The target was an acyl dehydratase from Actinomycetes.

Target sequence: MTAVPRLTVTQDNEFWFAAAREGRLEIQRCSDCGALRHPPGPACPKCRSFKWDTVESSRRGTLHSWTVIHHPKDPSFDYPLAVGLIDLEEGIRIVADIAGVEHDRLRIGMELEVGFAEHAHGEILPQLRLPGGGAA

Starting antibody Fv: VH: QVQLVQSGAEVKKPGASVKVSCKASGYTFTSLNINWVRQAPGQGLEWMGWINTKLGTTNYAQKVQGRVTMTADTSTSTAYMDLRSLRSDDTAVYYCARQKYWHDALLMDVWGQGTTVTVSS VL: DIVMTQTPLSLSVTPGQPASISCKSSQSLLNDDGINYLYWYLQKPGQPPQLLIYKASDRFSGVPDRFSGSGSGTDFTLKISRVEAEDVGIYYCMQKLQFPYTFGQGTKVEIK

A model of the two together, with the target as the first chain:
């Protein structure tokens, strides 16, 4: 396993990484109009306010689309790697890798939940999984 | 199920105040703004403002600016709209509606049942 | 303030026939993000408004496919392909491009 690249943390996205380390998925929200946004950014795309806070996501959603990457590009992941777009219950879409599901069983509209996985540098990142992975 | 349940009808005299409550259930109250919309008898809908239920910050329509205060009590999941210095043209049904973000839109998707406020001498 | 003008203000429809409602805004509702911030609501007698359409053409969850929205910029249309008895009420268009949010004056739909 080669050295793992480090992620860029900014003032606008540090909340995302901090929440993931605590097992939470936090979504940036405009403090004026209430619009959610992802990826994090300084200004609201709807009303252009620079005021924002966060809301905790239920982490439940449906798979919008995915791709399978067969050629290793990032040593912190195992390949072939499925990367998915999930439409969260909060009405916003995020991207994360998919684990614990055979790639040929992935389908559009499939229910998934966001979990968290530790990677080679000790970074904890969101990861898509089948719902209820720790409960039943 | 998501629900907004409002307080009962009020009859007031000019110059008085009214405080309408809106109790939320079935979702995380602090995650969504609450809008207030009123409808005078036989008239259309008029947006009055919103409150950010987590931060308590507000945006009021200019027509009611200075006479309205919107608040939120997170311990009871209840939003309030207090309208002061009532006039006869404040006679209306007052609705609360939550504002949900959904696929690049802000939706007023769930409404309370409405609270009738009558202002008469 | 953005003024929203609906026509007609009243519409009487034979059951099973189509209905069409026009909404004009005093300013374009098409934002830089390519989205029209135009909504349609139905207020049935004695009920609060219920959301039908957002982004000018997207049906809200549970809304029958006989309702369709179209238009862009300043001119918008709500169509009901076959009016049913449960569709009676007052239809409002609404903009959320800028504060204050504003509604059209409403279109009353009745069955004749």
């Amino acid at each position: 396993m080669t050295a793992v690249p480090r992620l860029t943390v900014t003032q606008d996205n540090e909340f995302w990484f901090a929440a993931a380390r605590e097992g939470r998925l936090e979504i940036q929200r405009c403090s004026d109009c209430g619009a959610l946004r992802h990826p994090p950014g300084p200004a609201c795309p709807k009303c252009r306010s620079f005021k924002w806070d966060t809301v905790e996501s239920s982490r439940r959603g449906t798979l919008h689309s995915w791709t399978v990457i067969h050629h290793p590009k990032d040593p912190s992941f195992d390949y072939p790697l499925a990367v998915g777009l999930i439409d969260l219950e909060e009405g916003i879409r995020i991207v994360a890798d998919i684990a614990g599901v055979e790639h040929d069983r992935l389908r559009i509209g499939m229910e998934l939940e966001v979990g968290f996985a530790e990677h080679a540098h000790g970074e904890i990142l969101p990861q898509l999984r089948l719902p209820g992975g720790g409960a039943a | 199920q998501v629900q907004l349940v409002q307080s009962g009808a009020e009859v007031k005299k000019p110059g008085a105040s009214v405080k309408v409550s809106c109790k939320a259930s079935g979702y995380t109250f602090t995650s969504l703004n609450i809008n207030w919309v009123r409808q005078a008898p036989g008239q259309g809908l008029e947006w009055m403002g919103w409150i950010n239920t987590k931060l308590g910050t507000t945006n009021y329509a200019q027509k009611v600016q200075g006479r309205v205060t919107m608040t939120a009590d997170t311990s009871t999941s209840t939003a309030y709209m207090d309208l002061r210095s009532l006039r006869s043209d404040d006679t209306a049904v007052y609705y609360c509606a939550r504002q949900k973000y959904w696929h690049d839109a802000l939706l007023m998707d769930v409404w309370g049942q409405g609270t009738t406020v009558t202002v008469s001498s | 303030d953005i003024v929203m003008t609906q026509t007609p203000l009243s519409l009487s429809v034979t059951p099973g026939q189509p209905a069409s409602i026009s909404c004009k805004s005093s300013q374009s509702l098409l934002n830089d993000d390519g989205i029209n911030y135009l909504y349609w609501y139905l207020q049935k007698p004695g009920q609060p408004p219920q959301l039908l359409i957002y982004k000018a053409s997207d049906r809200f969850s549970g809304v029958p496919d006989r309702f369709s929205g179209s238009g862009s910029g300043t001119d918008f249309t709500l169509k009901i392909s076959r009016v049913e008895a449960e569709d009676v009420g007052i239809y409002y268009c609404m903009q959320k491009l800028q504060f204050p949010y504003t509604f059209g004056q409403g279109t009353k739909v009745e069955i004749k």

All structures and binding outcomes described here came from computational prediction, not from measurement.

The first variant, H:Tyr101Arg, was predicted to bind far worse than the starting design (H: and L: mark the antibody's heavy and light chains, each numbered sequentially). The tyrosine, in CDR-H3, had rested against target Ala35, Leu36, Gly91 and Ile92, whereas the arginine variant could not be placed reliably on the target. This largely nonpolar patch probably offered little to compensate for burying a charge.

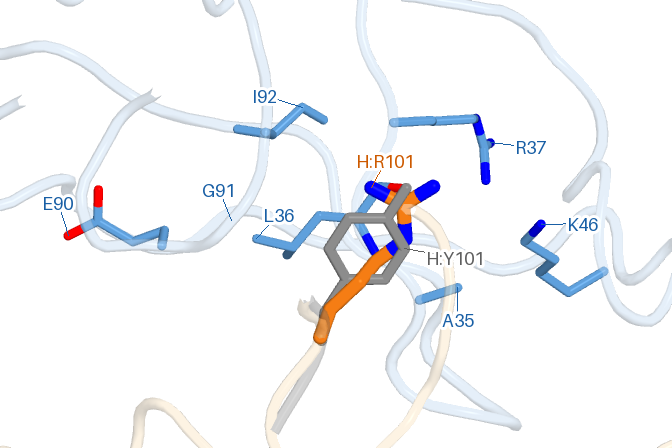
H:Tyr101Arg laid onto the earlier pose, with the old side chain gray, the new one orange and target residues, including Ala35, Leu36, Gly91 and Ile92, blue. These views use one predicted model apiece and draw its polar contacts as dashes; the discussion ignores those that don't recur across predictions.

With H:Trp102Leu, predicted binding was weaker than at the start. This CDR-H3 tryptophan had lain against target Glu90 and Gly91, and no dependable complex emerged with leucine. A broad, flat indole can cover the backbone exposed at a glycine, which a smaller, branched side chain may do less well.

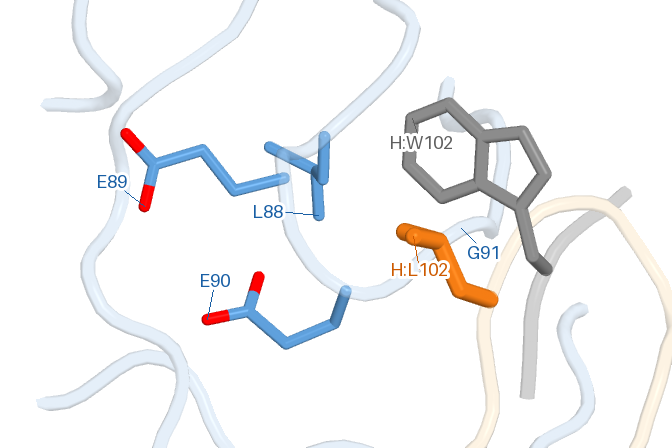
H:Trp102Leu beside target Leu88, Glu89, Glu90 and Gly91.

H:Leu106Gly, also in CDR-H3, made predicted binding much weaker, so the starting design remained the running best. The leucine had touched target Cys33 and Ala35, and without it the binding arrangement was uncertain. Glycine removes the nonpolar side chain and frees the backbone, and either effect could have contributed.

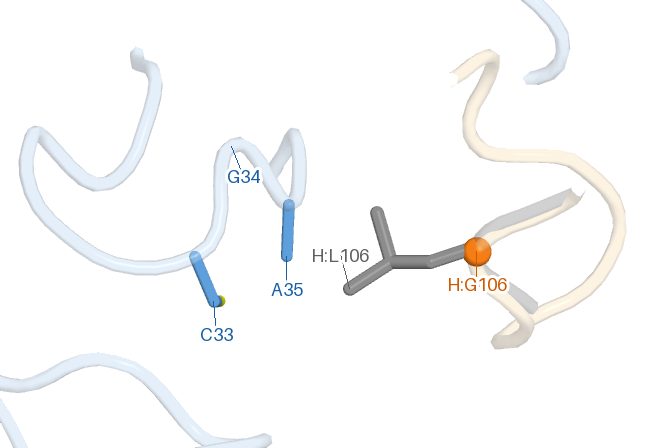
H:Leu106Gly superimposed on the earlier pose, with target Cys33, Gly34 and Ala35.

The CDR-H1 variant H:Ser31Asn was predicted to bind better and became the running best. Both serine and asparagine hydrogen-bonded through their backbone to target Arg29 and sat against target Val55. The contacts therefore did not explain the gain.

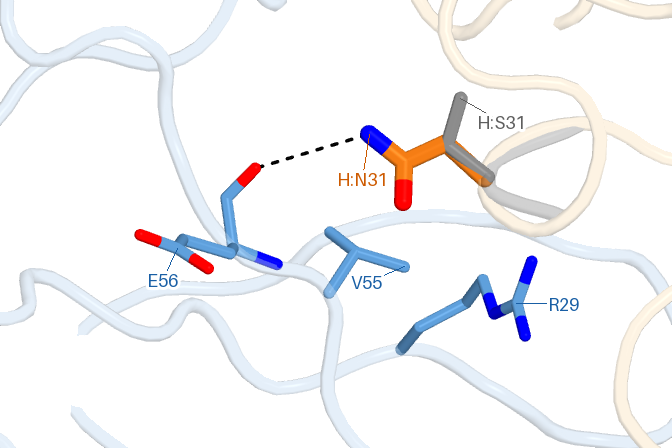
H:Ser31Asn near target Arg29, Val55 and Glu56.

H:Tyr101Phe left predicted binding about the same and was not carried forward. Phenylalanine kept the contacts with target Ala35, Leu36 and Gly91, though not with Ile92. This suggested that the aromatic ring did most of the work and that the hydroxyl was dispensable.

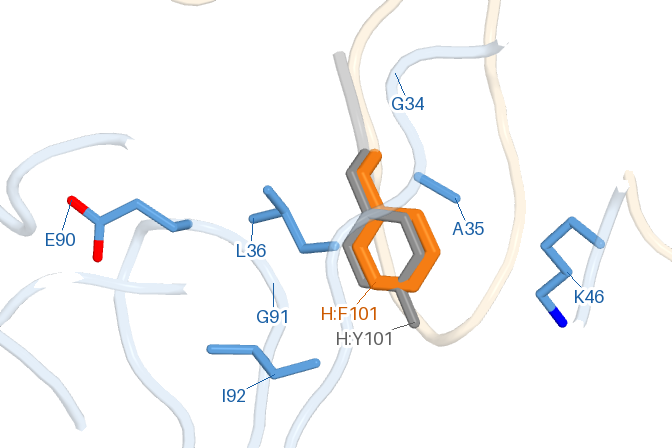
H:Tyr101Phe among target Ala35, Leu36, Gly91 and Ile92.

In CDR-L1, L:Asp33Ile gave far weaker predicted binding than the running best. The aspartate had formed a salt bridge with target Lys46, while the isoleucine variant yielded no trustworthy structure of the complex. The replacement both removed a charge and added branched, nonpolar bulk, and this variant alone could not separate the two effects.

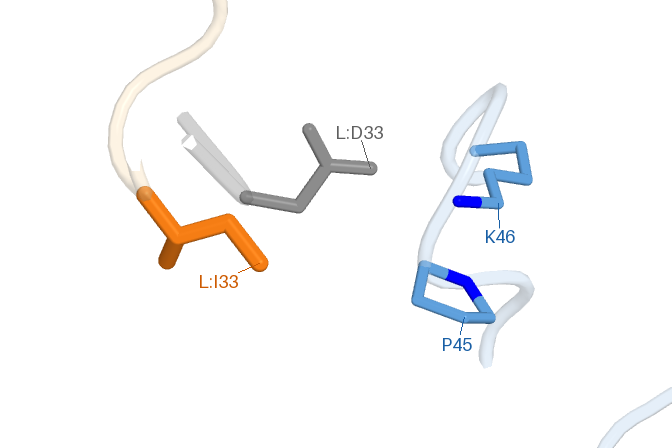
L:Asp33Ile laid onto the earlier pose, beside target Pro45 and Lys46.

At the same position, L:Asp33Ala strengthened predicted binding and joined H:Ser31Asn in the running best. The salt bridge disappeared and alanine made no persistent contact with the target, but the surroundings rearranged. H:Leu106 traded target Ala35 for Gly34 and Lys46, and the backbone of L:Lys96 gained a hydrogen bond to target Lys46. That target lysine lost its hydrogen bonds with L:Tyr37 and the backbone of H:Asp104. The salt bridge was evidently not essential, so isoleucine had more likely suffered from its bulk or shape, while the small alanine may have left room for the neighbours to settle.

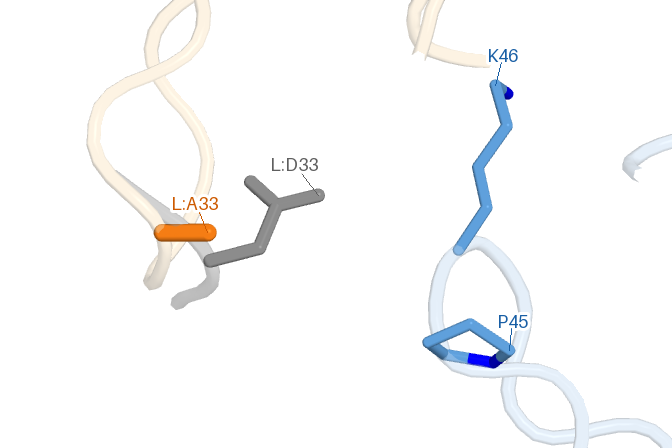
L:Asp33Ala with target Pro45 and Lys46.

The CDR-H2 variant H:Lys54Asn was predicted to bind much worse than this new running best. The lysine had hydrogen-bonded to both the backbone and the side chain of target Thr54. Asparagine is polar too but may have been too short to reach, although its complex was too uncertain to confirm this.

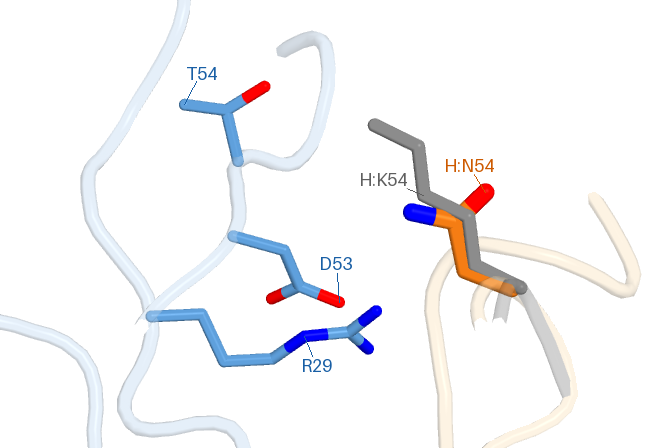
H:Lys54Asn overlaid on the earlier pose, near target Arg29, Asp53 and Thr54.

Predicted binding was also far weaker with H:Tyr101Leu. In the running best the ring lay on target Ala35, Leu36 and Gly91, and with leucine no clear binding mode was found. Since phenylalanine had been tolerated, the patch seemed to need the size or flatness of a ring as well as nonpolar character.

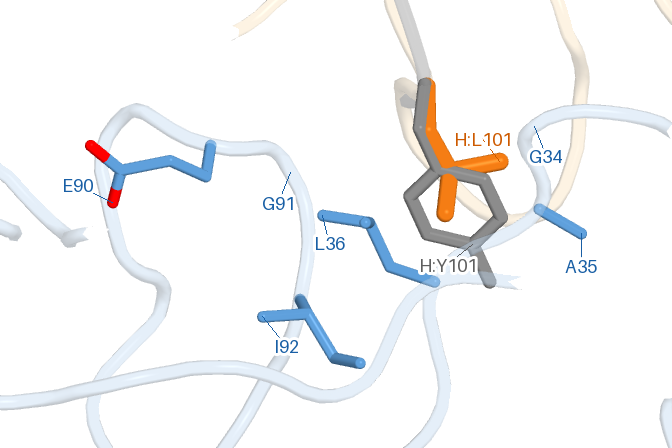
H:Tyr101Leu set onto the earlier pose, among target Ala35, Leu36, Gly91 and Ile92.

H:Tyr101Asn was likewise predicted to bind far worse. The tyrosine's packing gave way to a complex that could not be modelled with confidence. Being both small and polar, asparagine was presumably a poor cover for target Ala35 and Leu36.

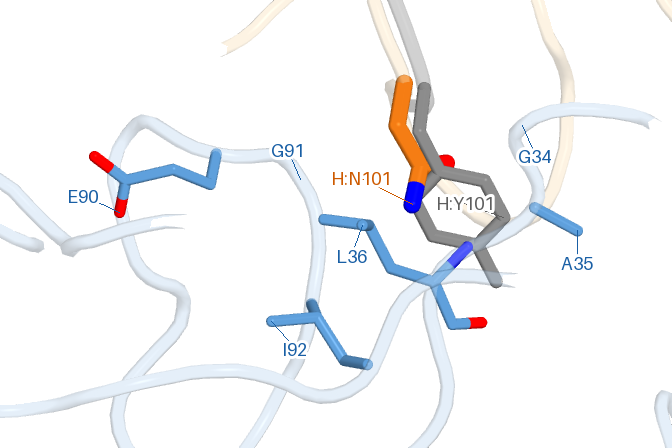
H:Tyr101Asn on the earlier pose, with target Ala35, Leu36, Gly91 and Ile92.

The CDR-L3 replacement L:Lys96Asp made predicted binding stronger and was added to the running best. The position kept its backbone hydrogen bond to target Lys46 and now formed a salt bridge with it as well. Turning a like charge into an opposite one was the likeliest source of the gain, though other contacts also shifted. H:Asn33 gained a hydrogen bond to the backbone of target Asp32, and H:Leu106 regained target Ala35. Meanwhile, hydrogen bonds were lost between H:Gln99 and the backbone of target Cys33, and between the backbone of L:Leu97 and target Lys46.

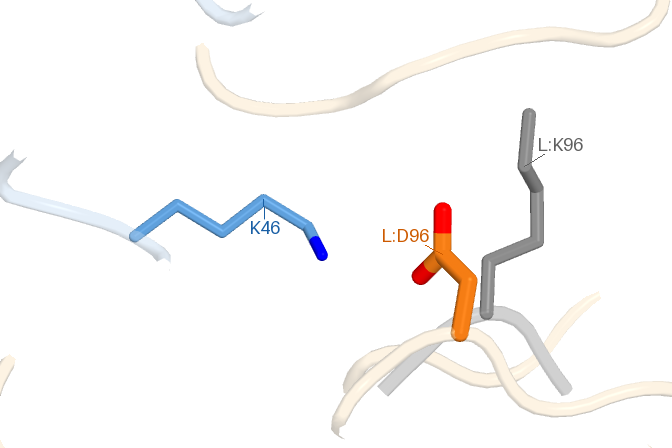
L:Lys96Asp beside target Lys46.

Tried again on this background, H:Tyr101Arg once more gave much weaker predicted binding. The tyrosine had covered target Ala35, Leu36, Gly91 and Ile92, and the arginine variant again had no reliable placement. The replacements kept elsewhere had apparently not eased the dependence on the ring.

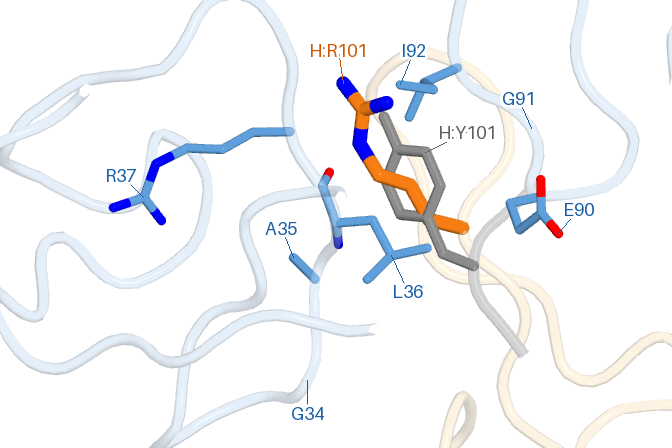
H:Tyr101Arg near target Ala35, Leu36, Arg37, Gly91 and Ile92.

H:Leu32Gly, in CDR-H1, was predicted to bind about as well as the running best and was not kept. Leucine and glycine alike only grazed target Arg29, which probably explained why the side chain could be spared. Nearby, H:Trp50 came against target Cys33 and H:Gln99 recovered its hydrogen bond to that residue's backbone, while H:Asn33 lost its bond to target Asp32.

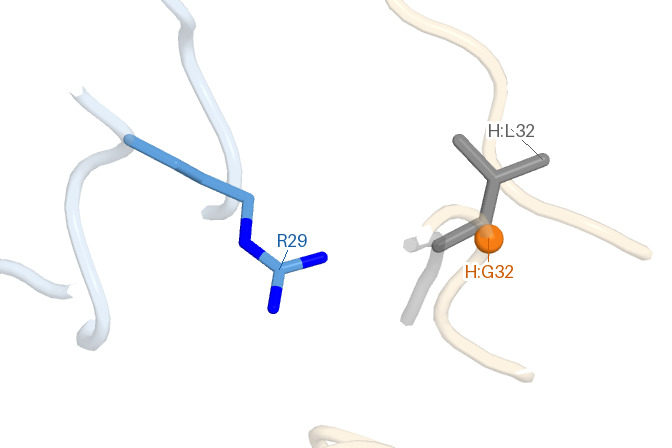
H:Leu32Gly with target Arg29.

With H:Lys54Tyr, the antibody was predicted to bind worse. The lysine's hydrogen bond to the backbone of target Thr54 was exchanged for packing of the tyrosine against target Asp53. The new contact seemingly did not make up for the polar one it replaced.

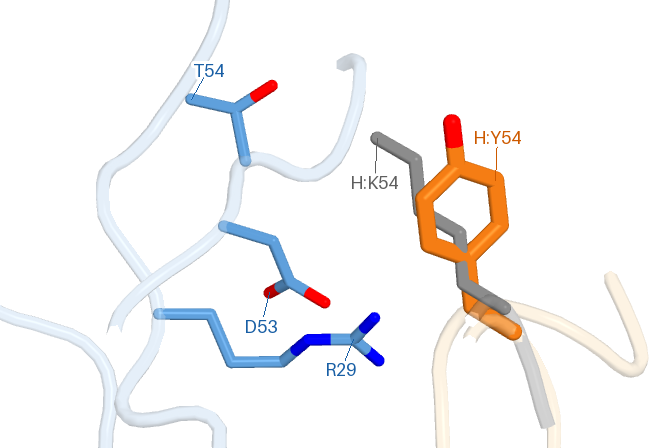
H:Lys54Tyr beside target Arg29, Asp53 and Thr54.

H:Tyr101Val weakened predicted binding greatly. Valine reached only target Leu36, giving up Ala35, Gly91 and Ile92. The losses extended further: H:Trp102 left target Glu90, and H:Asn33 and H:Asn52 lost their hydrogen bonds to the backbone of target Asp32 and Ser31, respectively. The ring may therefore have helped to seat the other heavy-chain loops as well as its own.

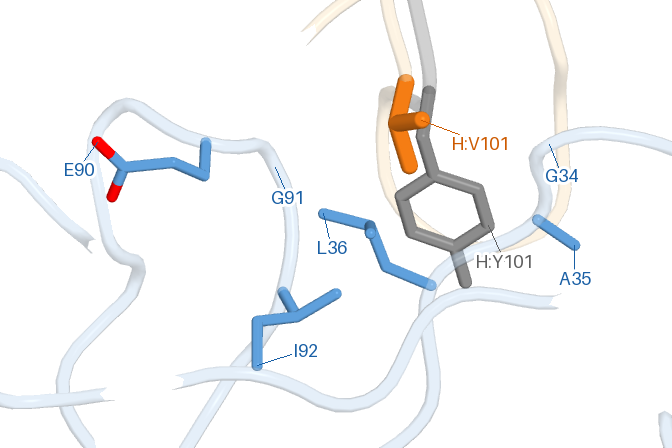
H:Tyr101Val among target Ala35, Leu36, Gly91 and Ile92.

For H:Lys54Val, predicted binding was weaker than for the running best. Valine merely brushed target Arg29 and Asp53, the hydrogen bond to target Thr54 was gone, and H:Asn33 lost its bond to target Asp32. Taken with asparagine and tyrosine, this suggested that the site favored lysine's long, flexible chain tipped with a hydrogen-bond donor.

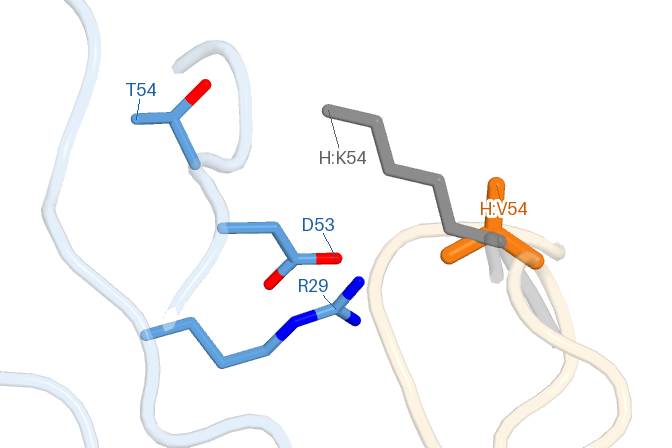
H:Lys54Val near target Arg29, Asp53 and Thr54.

The best design overall carried H:Ser31Asn, L:Asp33Ala and L:Lys96Asp. It was predicted to bind far better than the start, and its interface was modelled with confidence.

Final sequence: VH: QVQLVQSGAEVKKPGASVKVSCKASGYTFTNLNINWVRQAPGQGLEWMGWINTKLGTTNYAQKVQGRVTMTADTSTSTAYMDLRSLRSDDTAVYYCARQKYWHDALLMDVWGQGTTVTVSS VL: DIVMTQTPLSLSVTPGQPASISCKSSQSLLNDAGINYLYWYLQKPGQPPQLLIYKASDRFSGVPDRFSGSGSGTDFTLKISRVEAEDVGIYYCMQDLQFPYTFGQGTKVEIK

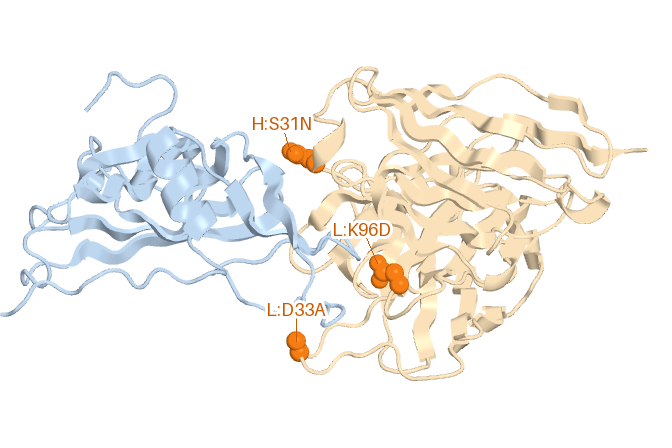
The whole final complex, with the target pale blue, the antibody pale orange and the side chains that differ from the start as orange spheres.

The predictions favored an interface carried by CDR-H3: an aromatic ring, tyrosine or phenylalanine, at H:101 over target Ala35, Leu36 and Gly91, the broad H:Trp102 against target Glu90 and Gly91, and the nonpolar H:Leu106 along target Cys33 to Ala35. Around this core they preferred asparagine to serine at H:31, and a lysine at H:54 able to reach the backbone of target Thr54. Target Lys46 was best served by an acidic partner at L:96 together with a small alanine at L:33. The choices to avoid, as predicted, were arginine, asparagine or an aliphatic side chain at H:101, trimming H:102 to leucine or H:106 to glycine, giving up the lysine at H:54, and placing branched, nonpolar bulk at L:33.